# Designing a 75-Residue Binder Against a Bacterial FAS1 Domain-Containing Protein

The target is a FAS1 domain-containing protein from bacteria.

Target sequence: MFAQISTTTQRLKRTLMLATAAVAFAAMPALAHEHGGKKDIVDTAVAAGQFNTLVTAVTAAGLAETLKGEGPFTVFAPNDAAFAKVPKADLDALLADKEKLTAVLTYHVVPGKLMAADLAGKTSLKTVQGGELMLDTSNGVTVDGAKVISADIETSNGVIHVIDSVVLPK

Starting binder sequence: DDEFVEEFLERMGLGEVGRYALEMYRRMPPEVRREMRRRLREAIRRAKGSRRGLQIAAGFFIRMVMEYNAKNNNQ

A model of the two together, with the target as the first chain:
């Protein structure tokens, strides 16, 4: 079964995107040339390999196509280690309630493209869920106390900031 | 047959989400489990080796678990 994984129509689409990016890097002449196509937020998270839980949850909630939309979006993305910190009872409650899962996931998404430099001077960010993430930029960047551990991962439709814990709407 | 589901969820590295899904799946009636395995195998087949496709299959399986539990446990 798994041995045939590499010969699909989806593989052809990903291969063309990756091959374009690889060719651009290998043959890049001047700084004016564009790299091959950037991946969207979802495909970038998949390719990074450390967001298995997040991508699975986004897909289960039916949000994958939204996050592949035009955006731009800023996503504060908990990695798999961040999800491991969620108490079992809280995780079970999220998985029992699709509306709650959707609310938590959309609380990690902010409309617009906000690079780390764009966060200076702001004290909060209004999320797609409707609640606000509380920013602290005084010593690194935190959102609702979650530490941004890798910032400014640019995608075709937004930016990803990796956080070390899951943030929950009040 | 049920081991197939466990092996897939473990391969996808889902941590407690995978354990939750497996626990719920194992409590389901045999005919429900058989249909869910059939649908999961089809989703994996459609993924044809892509990591994105396998993530979609995992998300689809988790959604099936969540929908079954909502229907049968909370109304």

Everything reported here, structures and outcomes alike, is computed rather than measured: each effect is read from a predicted complex and judged at its binding interface.

## Round 1: Gly13Met

Status of Gly13Met: predicted affinity much improved over the parent, here the starting design. The substitution is carried forward.

Binder residue 13 sits in the loop just before helix 2. As glycine it makes only slight contact with the target's Asn52, Thr53 and Asp80. Methionine still only grazes Asn52 and Thr53, and it leaves Asp80. The clearer gains lie elsewhere in the binder. Arg19 now forms a salt bridge with the target's Asp92, and the side chain of Arg63 hydrogen-bonds to the backbone of the target's Thr59 and Ala60. Against that, Arg52 no longer rests on the target's Asp43. The new pairing of opposite charges at Asp92 may account for part of the gain, but the contacts of Met13 itself do not explain its size.

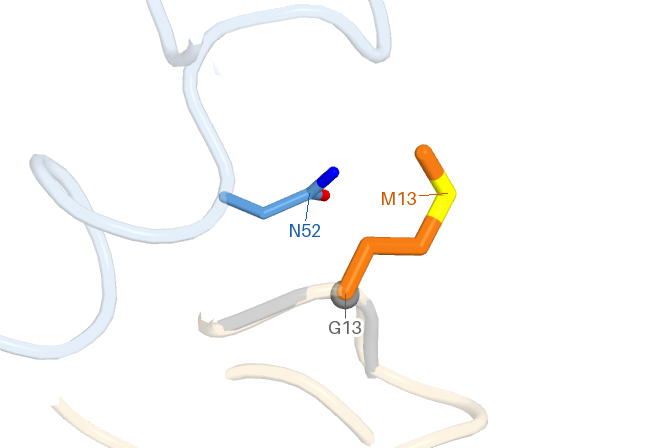
Close-up of Gly13Met beside the target's Asn52, with the old side chain in gray, the new one in orange and the target in blue. Here and below, any dashes link polar atoms that lie close in one sampled model; the text counts only contacts that most of the models share.

## Round 2: Glu16Gln and Arg39Phe

Together, Glu16Gln and Arg39Phe are predicted to strengthen binding to the target. The double variant becomes the parent for the next round.

Residue 16 is on helix 2 of the binder. Glutamate there lies against the target's Leu91. Glutamine keeps that contact and adds a side-chain hydrogen bond to the backbone of the target's Val86. Residue 39 is on helix 3, where arginine has no lasting contact with the target. Phenylalanine settles against the target's Ala21, Ala24 and Phe25. The binder's pose also shifts, bringing its Val32 and Met36 onto the target's Met17 and its Glu42 against Phe25. A nonpolar aromatic ring plausibly suits this largely nonpolar patch better than a charged side chain does, though the pair was made together and the credit cannot be divided.

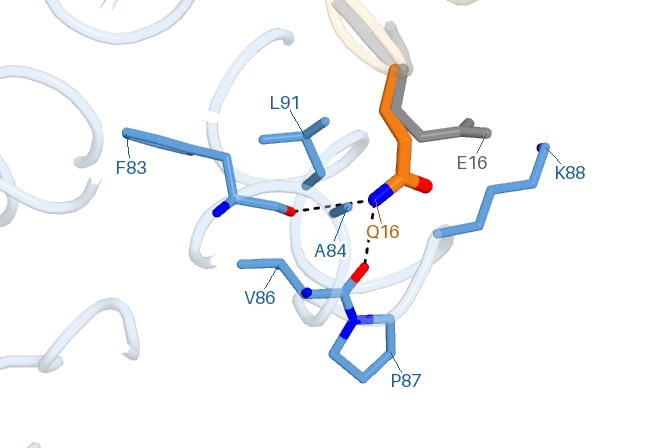
Close-up of Glu16Gln near the target's Val86 and Leu91, with the old binder laid onto the new pose.

## Round 3: Glu35Arg

If Glu35Arg were made, binding of this binder to the target would probably be compromised. The parent stays as it was.

Glu35, on helix 3 of the binder, forms a salt bridge with the target's Arg14. Arginine in its place has no stable partner on the target. Neighboring contacts go too: the binder's Met36 leaves the target's Met17, Phe39 leaves Ala21, and Glu42 leaves Phe25. The likely reason is charge, since the substitution replaces an attraction to Arg14 with two positive side chains that would repel each other.

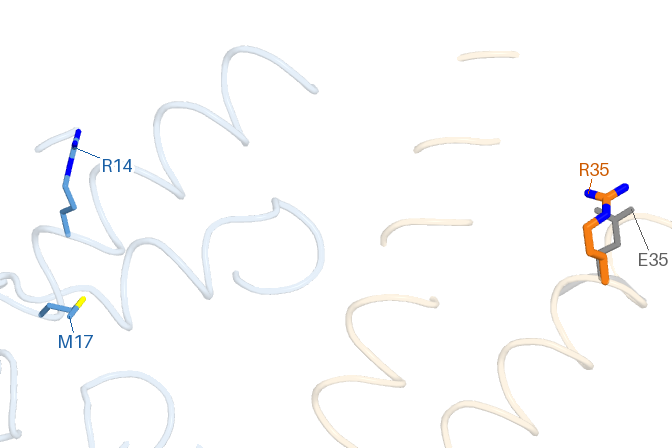
Close-up of Glu35Arg with the target's Arg14 and Met17.

## Round 4: Glu67Arg

Within the binder, the Glu67Arg change is predicted to decrease affinity for the target by a large margin. It is not kept.

Glu67 is on helix 4, where it lies against the target's Leu16 and Thr20 and hydrogen-bonds to Thr20. For the arginine variant, the predicted placement on the target is too uncertain for its contacts to be read. What can be said is that the substitution reverses the charge at a position already engaged with the target. That reversal may be the cause, but no modelled contact confirms it.

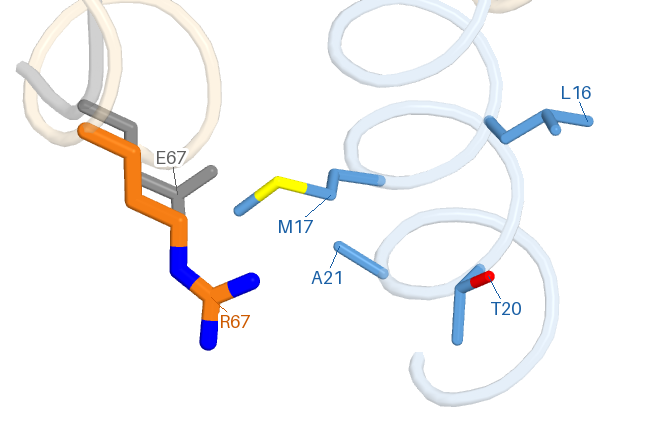
Close-up of Glu67Arg around the target's Leu16 and Thr20.

## Round 5: Phe39Gln and Glu42Asp

Given Phe39Gln and Glu42Asp, the variant is expected to fall far short of the parent in binding the target. The parent is retained.

Both residues are on helix 3 of the binder. In the parent, Phe39 covers the target's Ala21, Ala24 and Phe25, while Glu42 also rests on Phe25. Aspartate keeps the negative charge at 42 but is shorter; glutamine replaces an aromatic ring with a polar chain. The latter seems the poorer match for nonpolar neighbors. Still, the variant has no dependable predicted placement, so its contacts are unknown, and the two substitutions cannot be judged separately.

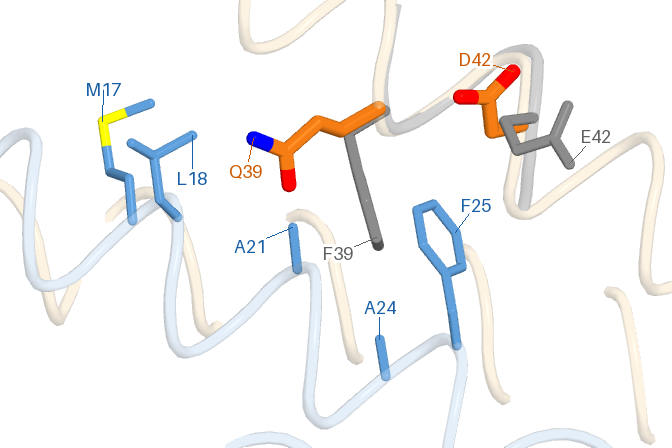
Close-up of Phe39Gln and Glu42Asp near the target's Ala21, Ala24 and Phe25, with the variant laid onto the earlier design's pose.

## Round 6: Arg52Gln and Met64His

Relative to the parent, Arg52Gln with Met64His greatly weakens the predicted association with the target. Neither substitution is carried forward.

Arg52, on helix 4 of the binder, is richly engaged. It forms salt bridges with the target's Glu34 and Asp43, its side chain hydrogen-bonds to the backbone of His33, and it lies along Leu31 and Ala32. The target's Lys68, also positive, is close by. Glutamine keeps only a hydrogen bond to Asp43. Met64, also on helix 4, touches the target's Met17 and Thr20; histidine has no lasting contact there. The binder's Val32 and Met36 also come away from Met17, and Phe39 from Ala21. Losing the positive charge opposite two acidic residues probably hurts, but the share due to Met64His is unknown.

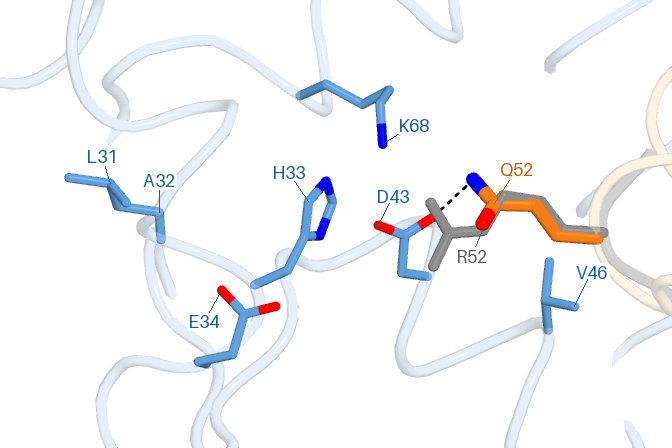
Close-up of Arg52Gln among the target's His33, Glu34, Asp43 and Lys68.

## Round 7: Phe39Pro and Arg52Pro

Status of Phe39Pro with Arg52Pro: predicted affinity sharply diminished versus the parent, which remains in place.

These substitutions put proline into helix 3 and helix 4 of the binder. Pro39 finds no stable contact, so the cover that Phe39 gives the target's Ala21, Ala24 and Phe25 is gone. Pro52 touches only the target's Val46, giving up the salt bridges to Glu34 and Asp43. The pose shifts as well, and the binder's Val32, Met36 and Glu42 lose their contacts with the target's Met17 and Phe25. Uncharged proline cannot replace arginine's attraction to the acidic pair, which may be one cause; the two substitutions are not separated here.

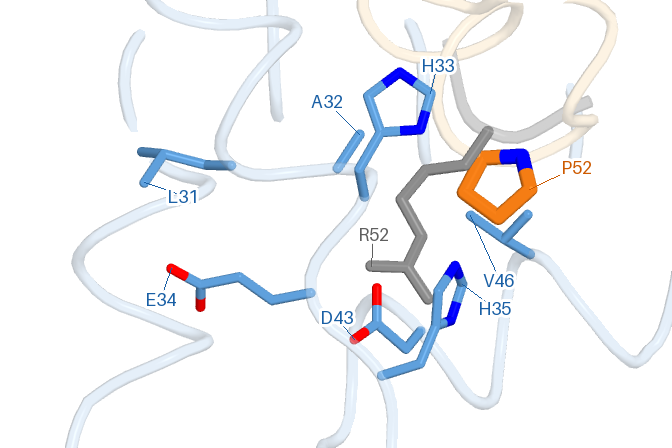
Close-up of Arg52Pro with the target's Glu34, Asp43 and Val46.

## Round 8: Tyr20Arg

Tyr20Arg is predicted to weaken binding to the target, and by a wide margin. The parent is unchanged.

Tyr20 is on helix 2 of the binder, resting on the target's Asp92 and Leu95. Arginine still reaches both and gains a salt bridge with Asp92, but it also lies against the target's Lys88, another positive charge. The pose shifts: the binder's Met24 now meets Asp92 and Leu95, and the side chain of Asn69 hydrogen-bonds to the backbone of Leu95. Meanwhile Leu14 loses its hold on the target's Asn52 and Thr56. Repulsion from Lys88 may offset the new salt bridge, though the contacts, a mix of gains and losses, do not fully explain so large a drop.

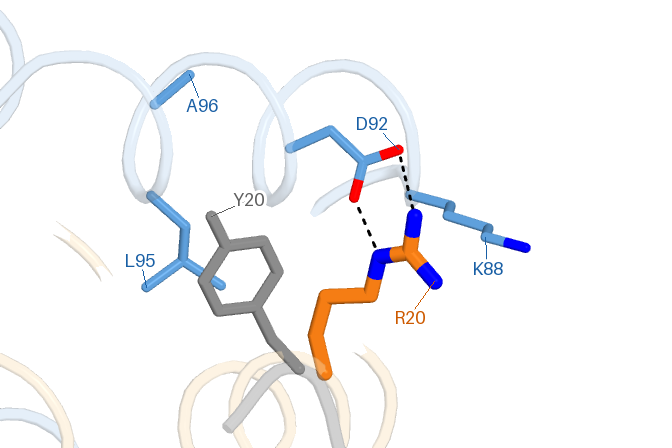
Close-up of Tyr20Arg near the target's Lys88, Asp92 and Leu95.

## Round 9: Arg46Pro

If Arg46Pro were made, binding of this binder to the target would probably be compromised. The substitution is dropped.

Arg46, on helix 3 of the binder, lies against the target's Phe25 and Met28. Proline has no stable contact with the target. The pose moves, and the binder's Val32 and Met36 part from the target's Met17 while Phe39 parts from Ala21. Proline is much smaller than arginine, so it may simply be too short to cover the same surface.

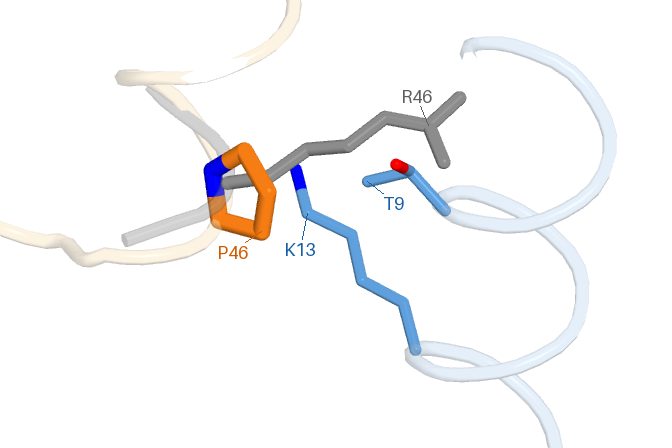
Close-up of Arg46Pro with the target's Thr9 and Lys13, the old binder laid onto the new pose.

## Round 10: Gln16Met and Ala70Gly

Within the binder, the Gln16Met and Ala70Gly changes together are predicted to cause a large decrease in affinity for the target. The parent carries on.

In the parent, Gln16 on helix 2 touches the target's Leu91 and uses its side chain to hydrogen-bond to the backbone of Val86. Ala70, in the loop after helix 4, only brushes the target's Ala96. The variant's predicted placement is not reliable enough to show what replaces these contacts. Methionine is nonpolar and a poor substitute for glutamine's hydrogen bond, which may matter, but the paired glycine leaves the cause open.

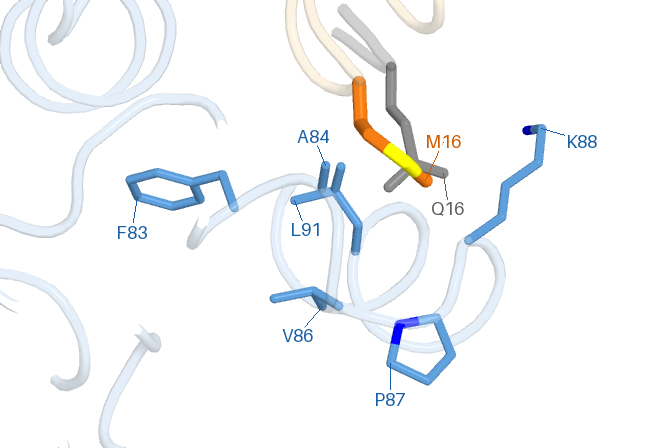
Close-up of Gln16Met around the target's Val86 and Leu91.

## Round 11: Ala43Ser

Given Ala43Ser, the variant is expected to fall short of the parent in binding the target. It is set aside.

Ala43, on helix 3 of the binder, makes slight contact with the target's Phe25 and Met28. Serine sits more firmly against Met28, and the binder's Ile56 reaches Met28 too. The one recorded loss is the hydrogen bond from the backbone of the binder's Tyr68 to the target's Lys13. Serine's polar group may be less welcome beside nonpolar Phe25 and Met28, but the contacts alone do not settle the matter.

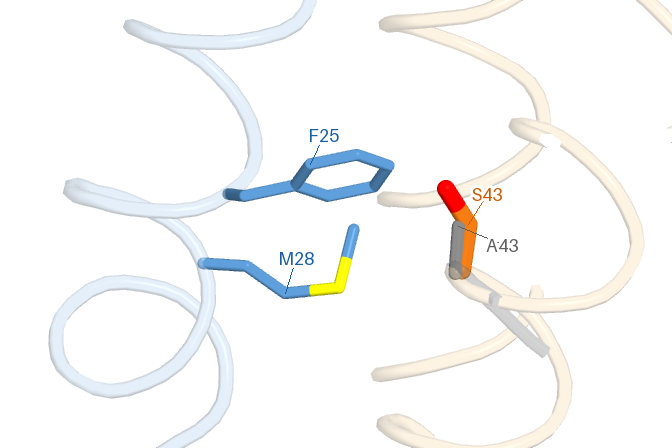
Close-up of Ala43Ser with the target's Phe25 and Met28.

## Round 12: Glu67His

Relative to the parent, Glu67His greatly weakens the predicted association with the target. The parent keeps its glutamate.

In the parent, this helix 4 residue touches the target's Leu16 and Thr20 and hydrogen-bonds to Thr20. Histidine holds none of these contacts. Elsewhere, the binder's Glu23 is no longer close to the target's Asp92, which removes a mild clash of negative charges and so should not be harmful in itself. Loss of the polar link to Thr20 is the plainest candidate for the decline.

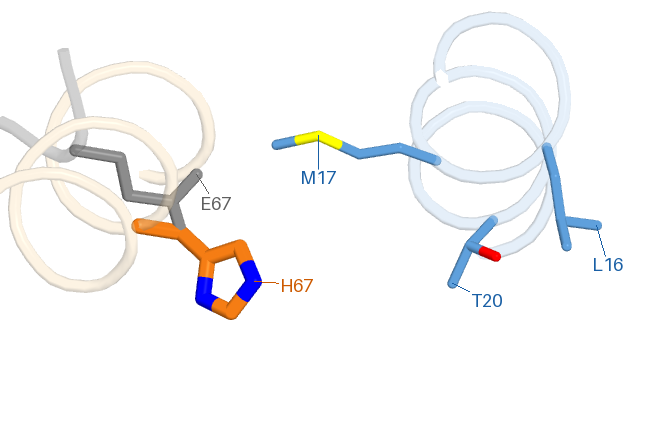
Close-up of Glu67His with the target's Leu16, Met17 and Thr20.

## Round 13: Glu42Phe and Ala58Gln

Status of Glu42Phe with Ala58Gln: predicted affinity far below that of the parent, which stays in place.

Glu42 is on helix 3 of the binder and rests on the target's Phe25. Ala58 is on helix 4 and just meets the target's Thr56. Phenylalanine at 42 might look well matched to Phe25, but the variant has no trustworthy predicted placement in which to check. Glutamine is much larger than alanine and may crowd its surroundings at 58. That remains a guess, and neither substitution can be blamed alone.

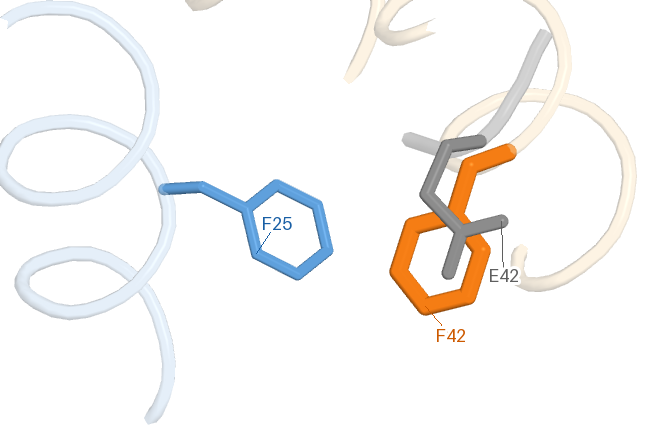
Close-up of Glu42Phe beside the target's Phe25.

## Round 14: Gln16Val

Gln16Val is predicted to weaken binding to the target. The parent holds.

This single substitution isolates position 16 on helix 2 of the binder. Valine still touches the target's Leu91, but the side-chain hydrogen bond to the backbone of Val86 disappears. No other contact change is recorded. Valine's nonpolar side chain cannot make that bond, which is the likely reason for the decline.

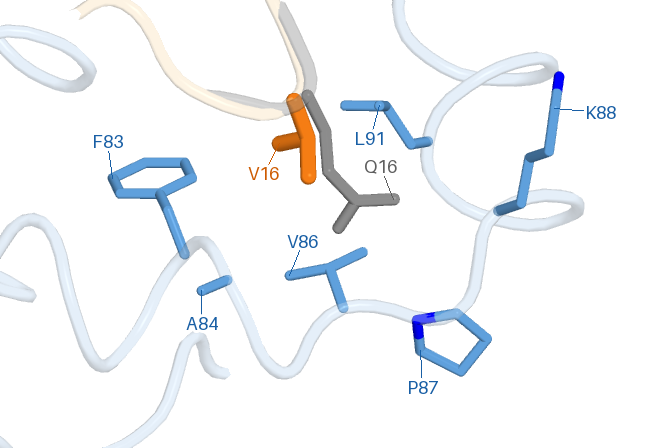
Close-up of Gln16Val near the target's Val86 and Leu91.

## Round 15: Val17Tyr

If Val17Tyr were made, binding of this binder to the target would probably be badly compromised. Valine stays.

Val17, on helix 2 of the binder, nestles against the target's Thr53, Leu91 and Leu95. Tyrosine keeps all three contacts and adds Ala57. Yet the side chain of the binder's Arg51 loses its hydrogen bond to the backbone of the target's Val46. Tyrosine's extra bulk may disturb the fit around it, so more contact at one position need not mean a better interface.

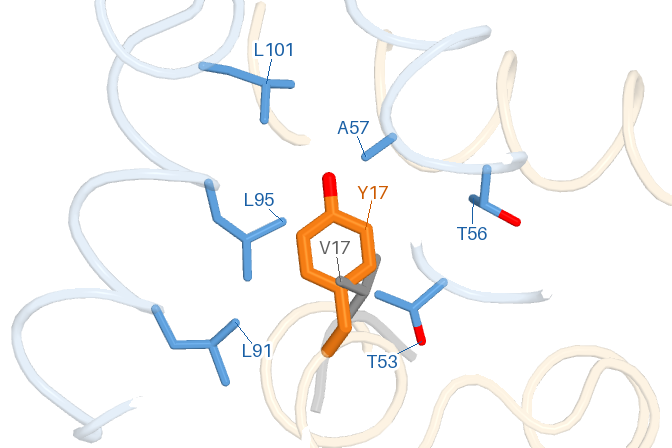
Close-up of Val17Tyr among the target's Thr53, Ala57, Leu91 and Leu95.

## Round 16: Glu35Asp

Within the binder, the Glu35Asp change is not predicted to alter affinity for the target appreciably. With no clear gain, the parent is kept.

Aspartate preserves the salt bridge to the target's Arg14 and also touches Leu18. Around it, the binder's Met64 gains Ala21 and Tyr68 gains Arg14, while Arg46 leaves Met28, Phe60 leaves Val23, and the backbone of Tyr68 gives up its hydrogen bond to Lys13. Keeping the negative charge opposite Arg14 probably explains why so little changes overall.

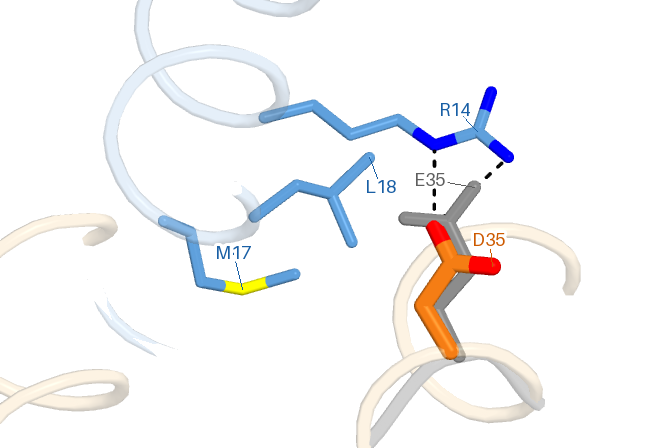
Close-up of Glu35Asp with the target's Arg14, Met17 and Leu18.

## The design that stands

The best design is the one from round 2. It carries Gly13Met, Glu16Gln and Arg39Phe, and its predicted binding is far better than that of the starting design.

Final binder sequence: DDEFVEEFLERMMLGQVGRYALEMYRRMPPEVRREMRRFLREAIRRAKGSRRGLQIAAGFFIRMVMEYNAKNNNQ

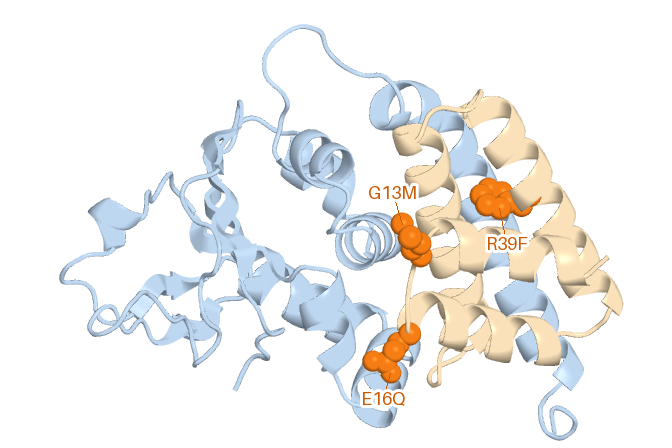
The whole final complex, with the target in pale blue, the binder in pale orange, and the side chains that differ from the start shown as orange spheres.

## What this target wants from a binder

The predictions favor a binder that matches charge at a few points and covers nonpolar surface between them. On helix 3, position 35 should be negative to face the target's Arg14: glutamate and aspartate do about equally well, and arginine does worse. Val32, Met36 and Phe39 cover the target's Met17, Ala21, Ala24 and Phe25. Phenylalanine looks best at 39, although every test there came with a second substitution. Position 46 favors arginine over proline, and position 43 favors small, nonpolar alanine over serine.

On helix 2, position 16 favors glutamine, which can both touch Leu91 and hydrogen-bond to the backbone of Val86. Position 17 favors compact valine over bulky tyrosine, and position 20 favors tyrosine over another positive charge near Lys88. In the loop before it, methionine at 13 is strongly favored over glycine, for reasons the contacts leave partly open.

On helix 4, glutamate at 67 is worth protecting, since arginine and histidine both fare far worse. Arginine at 52 appears valuable opposite the target's Glu34 and Asp43, though it too was tested only in pairs. The things to avoid are reversed charge opposite Arg14, lost hydrogen bonds at 16 and 67, and added bulk at 17.